Our target was a death-on-curing family toxin from Solirubrobacterales, part of a type II toxin-antitoxin system. Its site combined a helical surface, partly hydrophobic, with an arginine-rich stretch of strand and loop.

The target sequence, possibly a single domain, was: MADYLLIAEAILDIDADHLKRTANLELVESALAAPLAGFGDHELHPEAATNAAILCSRLVRNHPLPDGNKRIAYICMREFLARNDLRWQRPSDDEAAEMVEGLASRESSEQEFVAWTARHITQRP

We began with this 74-residue, three-helix minibinder: MSPREAFERYKARLYEKAVELLRAGKISNAAKFEALYKDEADRFLRRNGFADNVEEYRFTILLQAFLAALEAVR

Predicted structure:
């Protein structure tokens, strides 16, 4: 939650208090919980790469912000990858926009998006 | 010094600069911070072993430094 709100504030240039009043925080919480859906005290573990893609998909589809959901979701995914020592091999801007738009329109599945992101992720040196 | 150690030390210096700029009211968002340090970060990354993916590493280091600074000044 705190990291999502900081990213949105930093990227959208929105006052933090205004952001907290206009964002649907329950939808943010729902999206943030999806990658952590491994249960109990055990890591039942989707890969960090898969979790980053699921995070992006749920932030796009849950639509917690009035505007900027696709841009913030894509940035959150890339930040999640970086924090997990994974390297995002940046596709063209047109390709990334098409893939994220396909999530939003539901023309593509979450599984298709996961597969696409996996092709652009390598280990950090 | 390893590339990873160099990266983290530079990020710490970027963090200090971001704190100064935020407290002075000279920046308020990540794009303005990026505009000020984009060329410097690019040169640093190319010289220190990150040339194969400089655009994404530049985005990462500048955003991480700015987010840490934003949190610190709240």
């Amino acid at each position: 939650m705190a990291d999502y709100l900081l990213i949105a504030e930093a990227i959208l240039d929105i006052d933090a208090d205004h952001l907290k009043r206009t964002a649907n925080l329950e939808l943010v919480e729902s999206a943030l919980a999806a990658p952590l859906a491994g249960f109990g005290d055990h890591e039942l573990h989707p890969e960090a790469a898969t979790n980053a893609a699921i995070l992006c998909s749920r932030l796009v589809r849950n639509h917690p912000l009035p505007d900027g959901n696709k841009r913030i979701a894509y940035i959150c995914m890339r930040e999640f990858l970086a924090r997990n020592d994974l390297r995002w091999q940046r596709p063209s801007d047109d390709e990334a926009a098409e893939m994220v738009e396909g999530l939003a329109s539901r023309e593509s599945s979450e599984q298709e998006f996961v597969a696409w992101t996996a092709r652009h992720i390598t280990q950090r040196p | 010094m390893s590339p990873r150690e160099a990266f983290e030390r530079y990020k710490a210096r970027l963090y200090e600069k971001a704190v100064e700029l935020l407290r002075a009211g000279k920046i308020s968002n990540a794009a303005k911070f990026e505009a000020l340090y984009k060329d410097e970060a690019d040169r640093f990354l190319r010289r220190n072993g990150f040339a194969d993916n400089v655009e994404e590493y530049r985005f990462t280091i500048l955003l991480q430094a700015f987010l840490a600074a934003l949190e610190a000044v709240r």

Every structure and every effect on binding came from computation, not experiment. Each mutant was built on, and compared with, the best design so far, our working design.

## Mutant 1

Variant p.Ala30Gly/p.Leu70Ala was predicted to be a severely compromised binder. The binder's Ala30 had rested on target Ala10, sharing a backbone hydrogen bond, while Leu70 covered target Leu6, Glu9 and Ala10. Both mutations removed hydrophobic bulk from one patch, perhaps explaining why no reliable pose emerged.

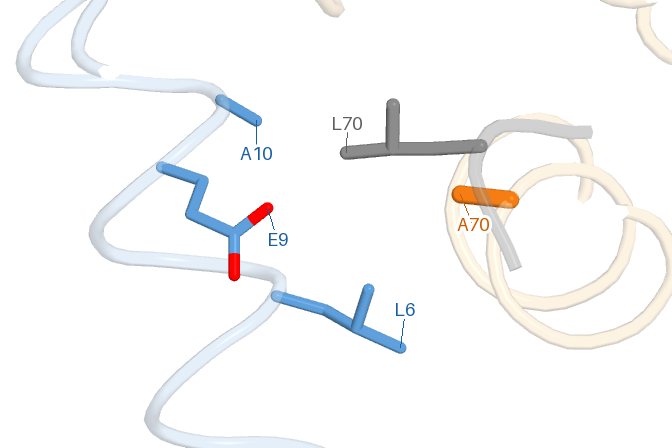
Here is p.Leu70Ala by target Leu6, Glu9 and Ala10, with the old side chain gray, the new one orange and target residues blue. The close-ups each come from a single predicted structure, whose polar contacts are dashed; the text counts only contacts that most of the models share.

## Mutant 2

What p.Ala30Leu/p.Arg46Ile did to predicted binding was strengthen it. In the binder's second helix, Leu30 kept the contacts with target Ala10 and also reached Ile11, while position 46 made no lasting contact before or after. Binder Leu63 and Gln64 gained packing against target Glu79. Fuller hydrophobic coverage was a plausible cause, though neither mutation was tested separately. This became the working design.

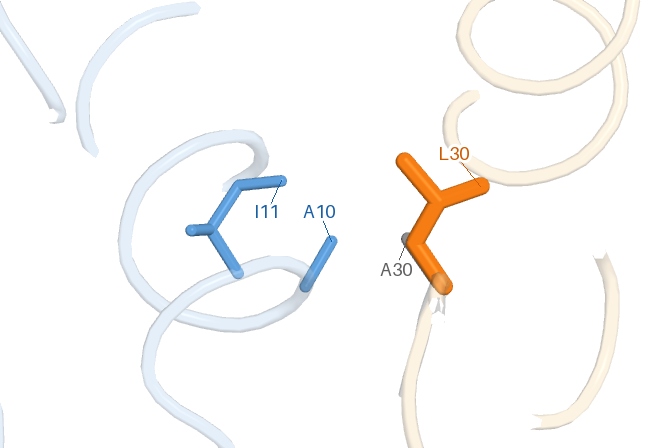
This shows p.Ala30Leu beside target Ala10 and Ile11.

## Mutant 3

The p.Phe59Ala/p.Glu71Asn variant was expected to bind far less tightly than the working design. In the binder's third helix, Phe59 had lain against target Ile75 and Arg78, whereas alanine only grazed Arg78 and Arg90. Position 71 touched target Leu6 either way, so I suspected the missing ring.

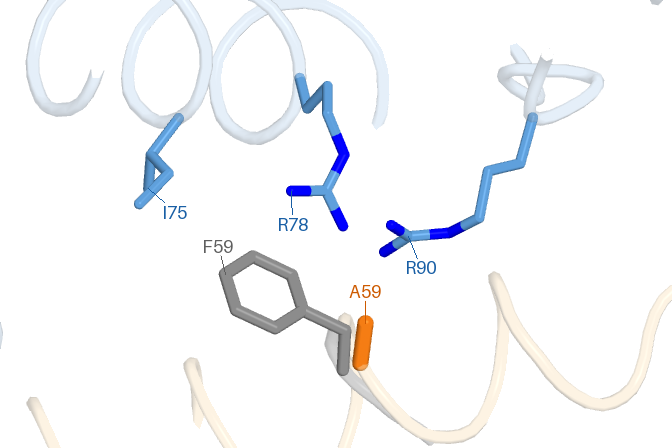
This shows p.Phe59Ala with target Ile75, Arg78 and Arg90.

## Mutant 4

Honestly, p.Glu56Gly/p.Leu70Phe looked like a big step backward in the prediction. Binder Glu56 had formed salt bridges with target Arg78 and Arg90 and leaned on Trp88, while Leu70 sat on the Leu6 patch. No dependable complex emerged to inspect, but glycine offers no charge and tends to loosen helices.

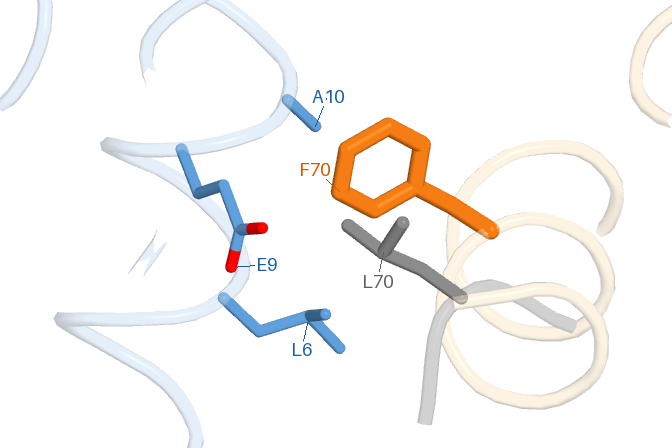
Here p.Leu70Phe appears with target Leu6, Glu9 and Ala10.

## Mutant 5

With p.Arg4Glu/p.Arg74Ala, computed binding worsened. Near the binder's two ends, Arg4 had paired with target Asp85 and, in the working design, Arg74 with target Glu9. Glu4 merely brushed target Arg124 and Pro125, and Ala74 held no contact. A new hydrogen bond from binder Tyr57 to target Arg87 apparently did not compensate.

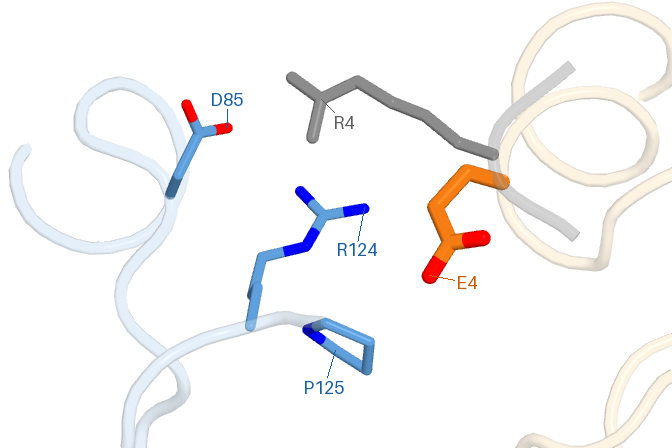
This shows p.Arg4Glu near target Asp85, Arg124 and Pro125.

## Mutant 6

In the model, p.Glu56Asn/p.Tyr57Phe appeared detrimental to binding. Asn56 still touched target Trp88 and hydrogen-bonded to its backbone, but both salt bridges were gone. Phe57 lay against target Arg87 as tyrosine had. Binder Glu55 picked up target Arg78, and Thr60 met target Ala82, yet the charge at 56 seemed hard to replace.

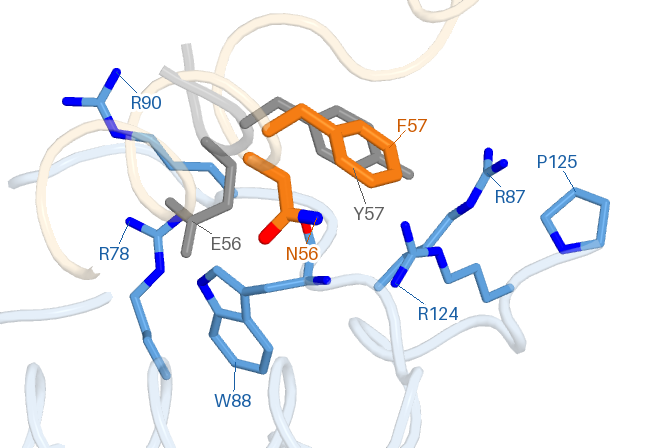
Here is p.Glu56Asn/p.Tyr57Phe among target Arg78, Arg87, Trp88 and Arg90.

## Mutant 7

Variant p.Phe7Met/p.Phe59Asn behaved as a much poorer binder in the calculation, with no trustworthy pose. Binder Phe7 had only skimmed target Arg124, so the likelier loss was at 59, where a small polar amide would poorly cover target Ile75 and Arg78.

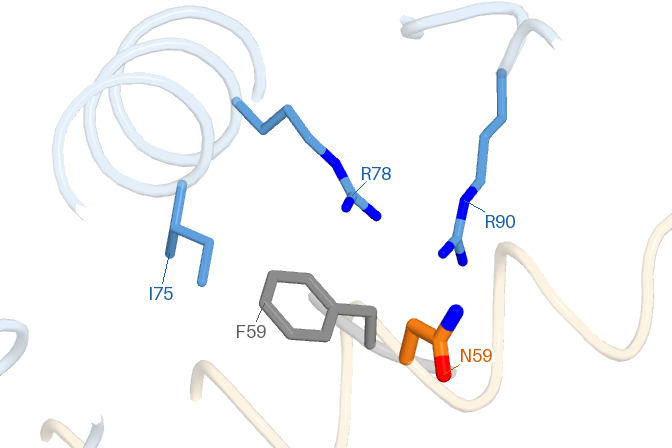
This shows p.Phe59Asn with target Ile75, Arg78 and Arg90.

## Mutant 8

What p.Glu55Ala/p.Phe59Tyr did to modelled binding was weaken it. Tyr59 kept the packing against target Ile75 and Arg78, and position 55 remained at the fringe of target Arg90. The contacts did not explain the decline, though an added hydroxyl or a lost charge might have mattered.

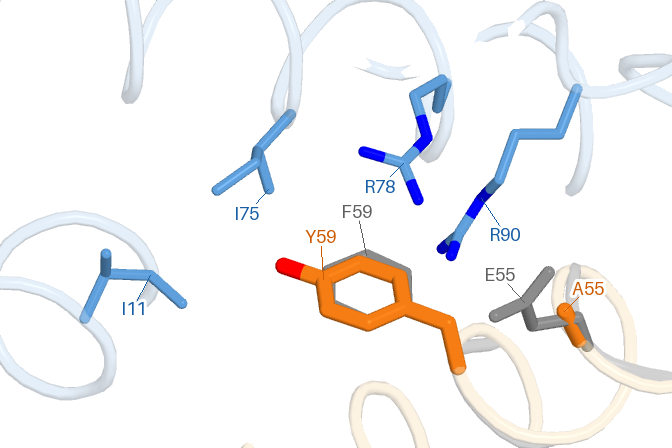
Here is p.Glu55Ala/p.Phe59Tyr near target Ile11, Ile75, Arg78 and Arg90.

## Mutant 9

The p.Leu30Asn/p.Leu70Phe variant was predicted to bind less tightly. Asn30 kept the backbone bond and touched target Ile11, but no longer packed against Ala10, while Phe70 retained leucine's partners. Binder Tyr57 gained a hydrogen bond to target Arg87, but Leu63's packing and Gln64's hydrogen bond with target Glu79 disappeared. A polar residue at 30 may have suited this hydrophobic spot poorly.

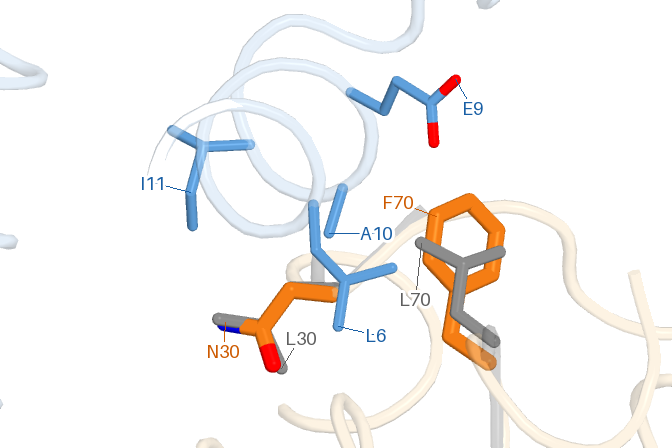
This shows p.Leu30Asn/p.Leu70Phe against target Leu6, Glu9, Ala10 and Ile11.

## Mutant 10

Frankly, p.Asp52Tyr/p.Phe59Met looked like a major setback for predicted binding. Asp52, in a binder loop, had paired with target Arg87. Tyrosine removed that charge just as methionine removed the flat ring over target Ile75 and Arg78. With no convincing pose, I could not separate the two.

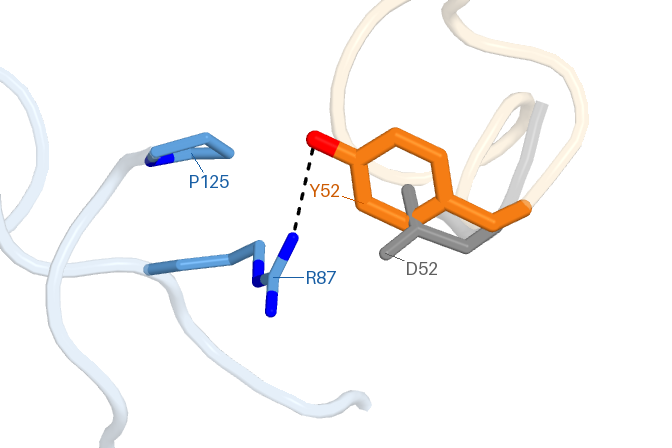
Here is p.Asp52Tyr by target Arg87 and Pro125.

## Mutant 11

For p.Arg4Gln/p.Arg74Tyr, computed binding fell sharply. Neither neutral replacement could form the arginines' salt bridges to target Asp85 and Glu9. Mutant 5 had lost both at less cost, so the new side chains may also have mattered, but the model settled on no clear arrangement.

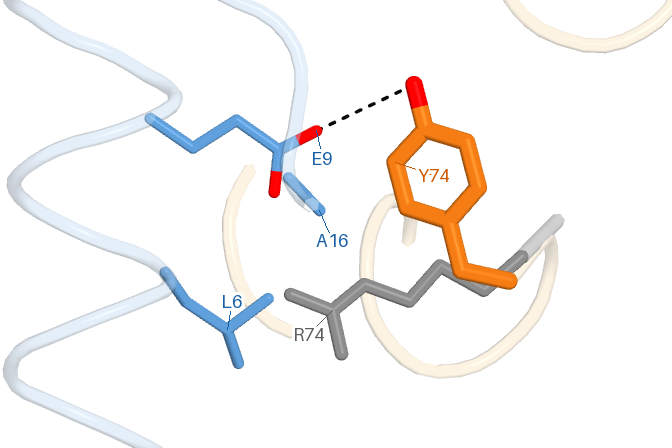
This shows p.Arg74Tyr near target Leu6, Glu9 and Ala16.

## Mutant 12

The pair p.Phe66Tyr/p.Arg74Gln appeared harmful to predicted binding. In the binder's third helix, Tyr66 covered target Ala10 as phenylalanine had. Gln74 still reached target Glu9, but through a hydrogen bond in place of a salt bridge, plausibly a weaker link.

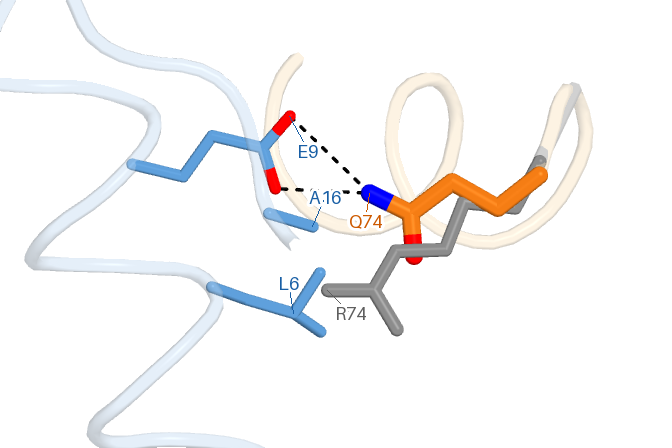
Here is p.Arg74Gln with target Leu6, Glu9 and Ala16.

## Mutant 13

Variant p.Asn53Glu/p.Arg74Tyr was modelled as a badly compromised binder, with no credible pose. Asn53, in a binder loop, had hydrogen-bonded to the backbone of target Trp88. Glutamate is longer and cannot donate a hydrogen bond, while Tyr74 again gave up the charge facing target Glu9. Either could have contributed.

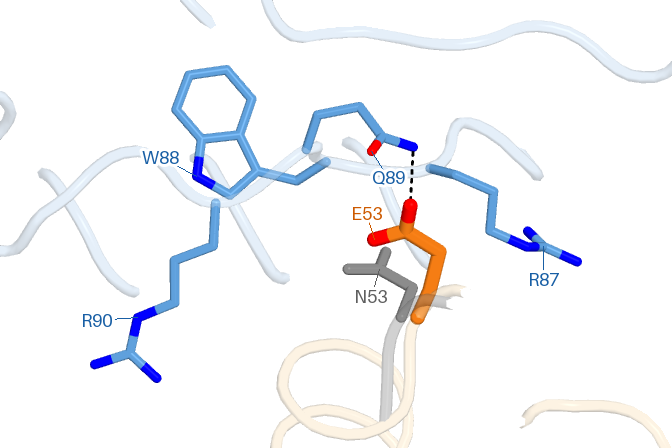
This shows p.Asn53Glu beside target Arg87, Trp88, Gln89 and Arg90.

## Mutant 14

What p.Phe66Tyr/p.Arg74Ile did to predicted binding was weaken it greatly, leaving the pose uncertain. It differed from mutant 12 only at binder position 74, so isoleucine fared worse than glutamine there, presumably because it offered target Glu9 no polar partner.

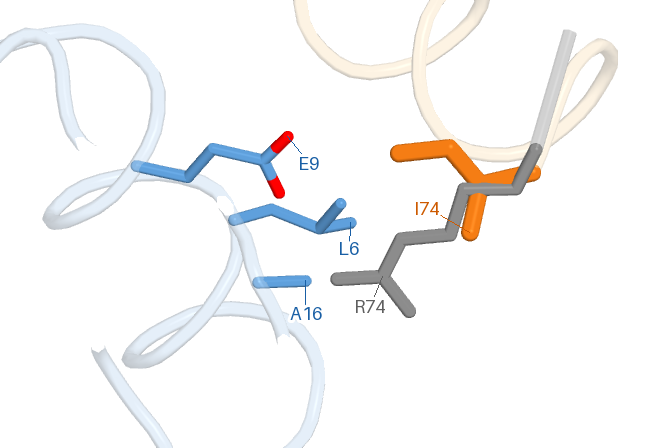
Here is p.Arg74Ile near target Leu6, Glu9 and Ala16.

## Mutant 15

By the prediction, p.Phe66Met/p.Arg74Met might well bind less tightly than the working design. Met66 scarcely reached target Ala10, Met74 traded the Glu9 salt bridge for a glancing touch on target Leu6, and binder Leu70 lost Leu6. This end of the interface seemed to loosen.

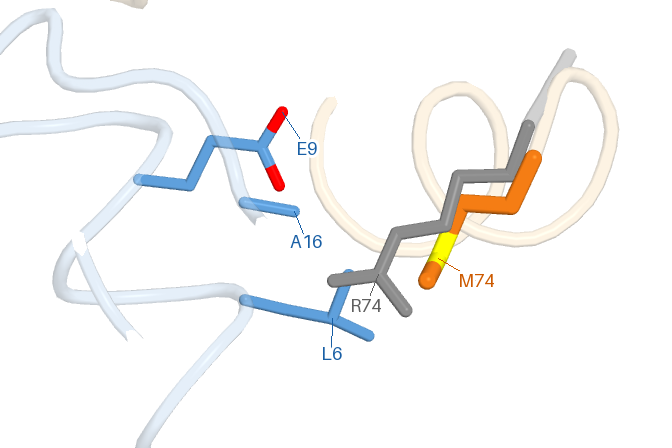
This shows p.Arg74Met with target Leu6, Glu9 and Ala16.

## Mutant 16

Honestly, p.Arg4Lys/p.Lys11Arg looked like a wash in the model. In the binder's first helix, Lys4 lost the salt bridge to target Asp85 but also left the like-charged Arg124, and position 11 stayed out of steady contact. That bridge seemed dispensable here. We kept the working design.

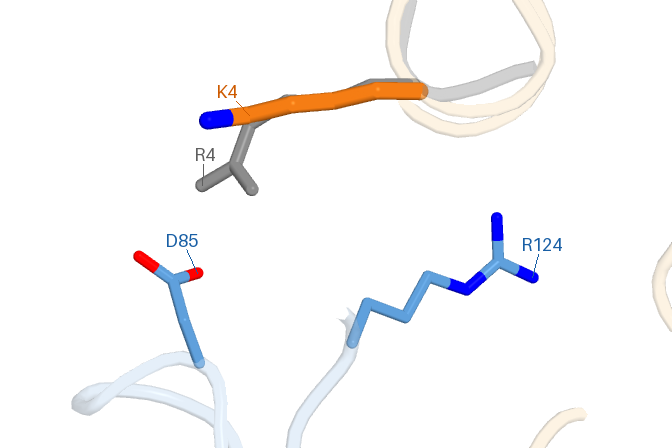
Here is p.Arg4Lys near target Asp85 and Arg124.

## Mutant 17

With p.Glu56Lys/p.Leu67Tyr, predicted binding worsened drastically, and the binder adopted a different pose. Lys56 paired with target Glu9 instead of Arg78 and Arg90. Leu67 had covered target Leu6 and Ile7, whereas Tyr67 met Ile75 and hydrogen-bonded to Glu79. Charge repulsion and extra bulk could both have disfavored the original fit.

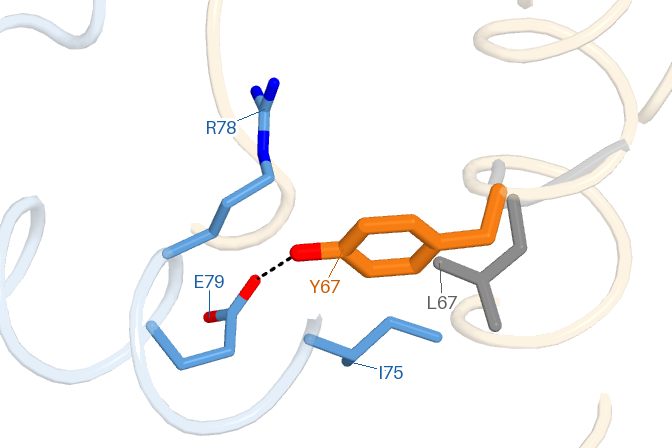
This shows p.Leu67Tyr with target Ile75, Arg78 and Glu79, the old binder laid onto the new pose.

## Mutant 18

The pair p.Phe50Tyr/p.Tyr57Asp appeared beneficial to predicted binding. Binder Phe50, in a loop, had made no lasting contact, but Tyr50 settled against target Pro125. Asp57 replaced ring packing on target Arg87 with a salt bridge. Binder Pro3, Arg4 and Asn53 gained packing on target Pro125, Arg124 and Gln89, respectively. Better charge matching and wider coverage may both have helped, and we carried both mutations forward.

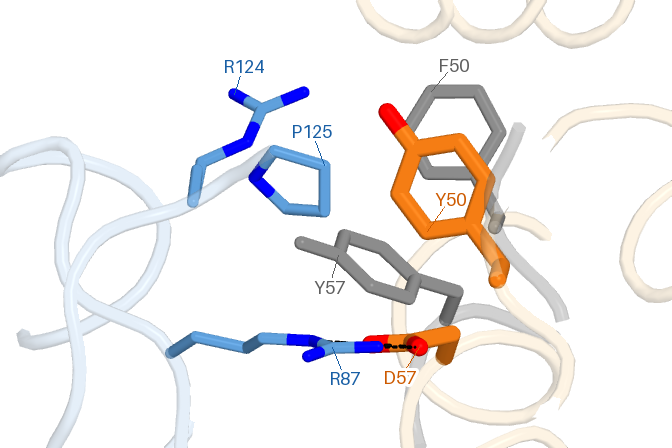
Here is p.Phe50Tyr/p.Tyr57Asp beside target Arg87, Arg124 and Pro125.

## What the target wanted

The best design carried p.Ala30Leu/p.Arg46Ile/p.Phe50Tyr/p.Tyr57Asp. It had a confidently modelled interface and was predicted to bind far better than the start.

Its sequence was: MSPREAFERYKARLYEKAVELLRAGKISNLAKFEALYKDEADRFLIRNGYADNVEEDRFTILLQAFLAALEAVR

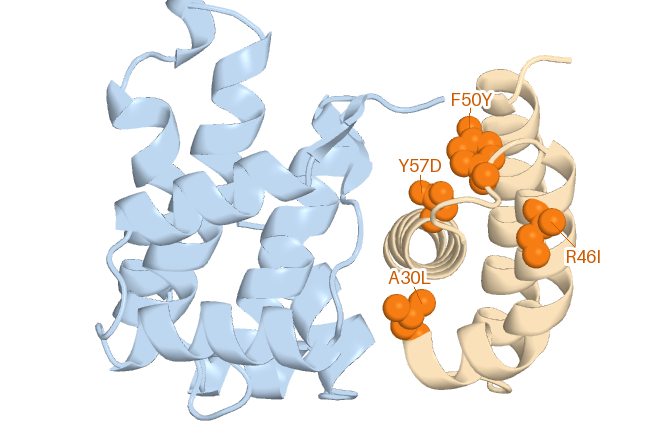
The whole final complex shows the target pale blue, the binder pale orange and side chains changed from the start as orange spheres.

Because mutations came in pairs, most lessons about single positions remained inferences. On the target's helices, the predictions favored hydrophobic binder residues: Leu30 against Ile11, Phe66 on Ala10, Leu67 and Leu70 around Leu6, and Phe59 over Ile75 and Arg78.

Facing the target's arginines, they favored acids: binder Glu56 for Arg78 and Arg90, and Asp52 and Asp57 for Arg87. Around the edges, they favored binder Asn53 bonding to the target backbone, Tyr50 on target Pro125, and a positive Arg74 opposite target Glu9.

The changes to avoid, by these predictions, were shrinking the hydrophobic contacts or making them polar, replacing Phe59 even with tyrosine, removing or reversing the charge at 56, and neutralizing Arg74. Every mutant that did so fared worse.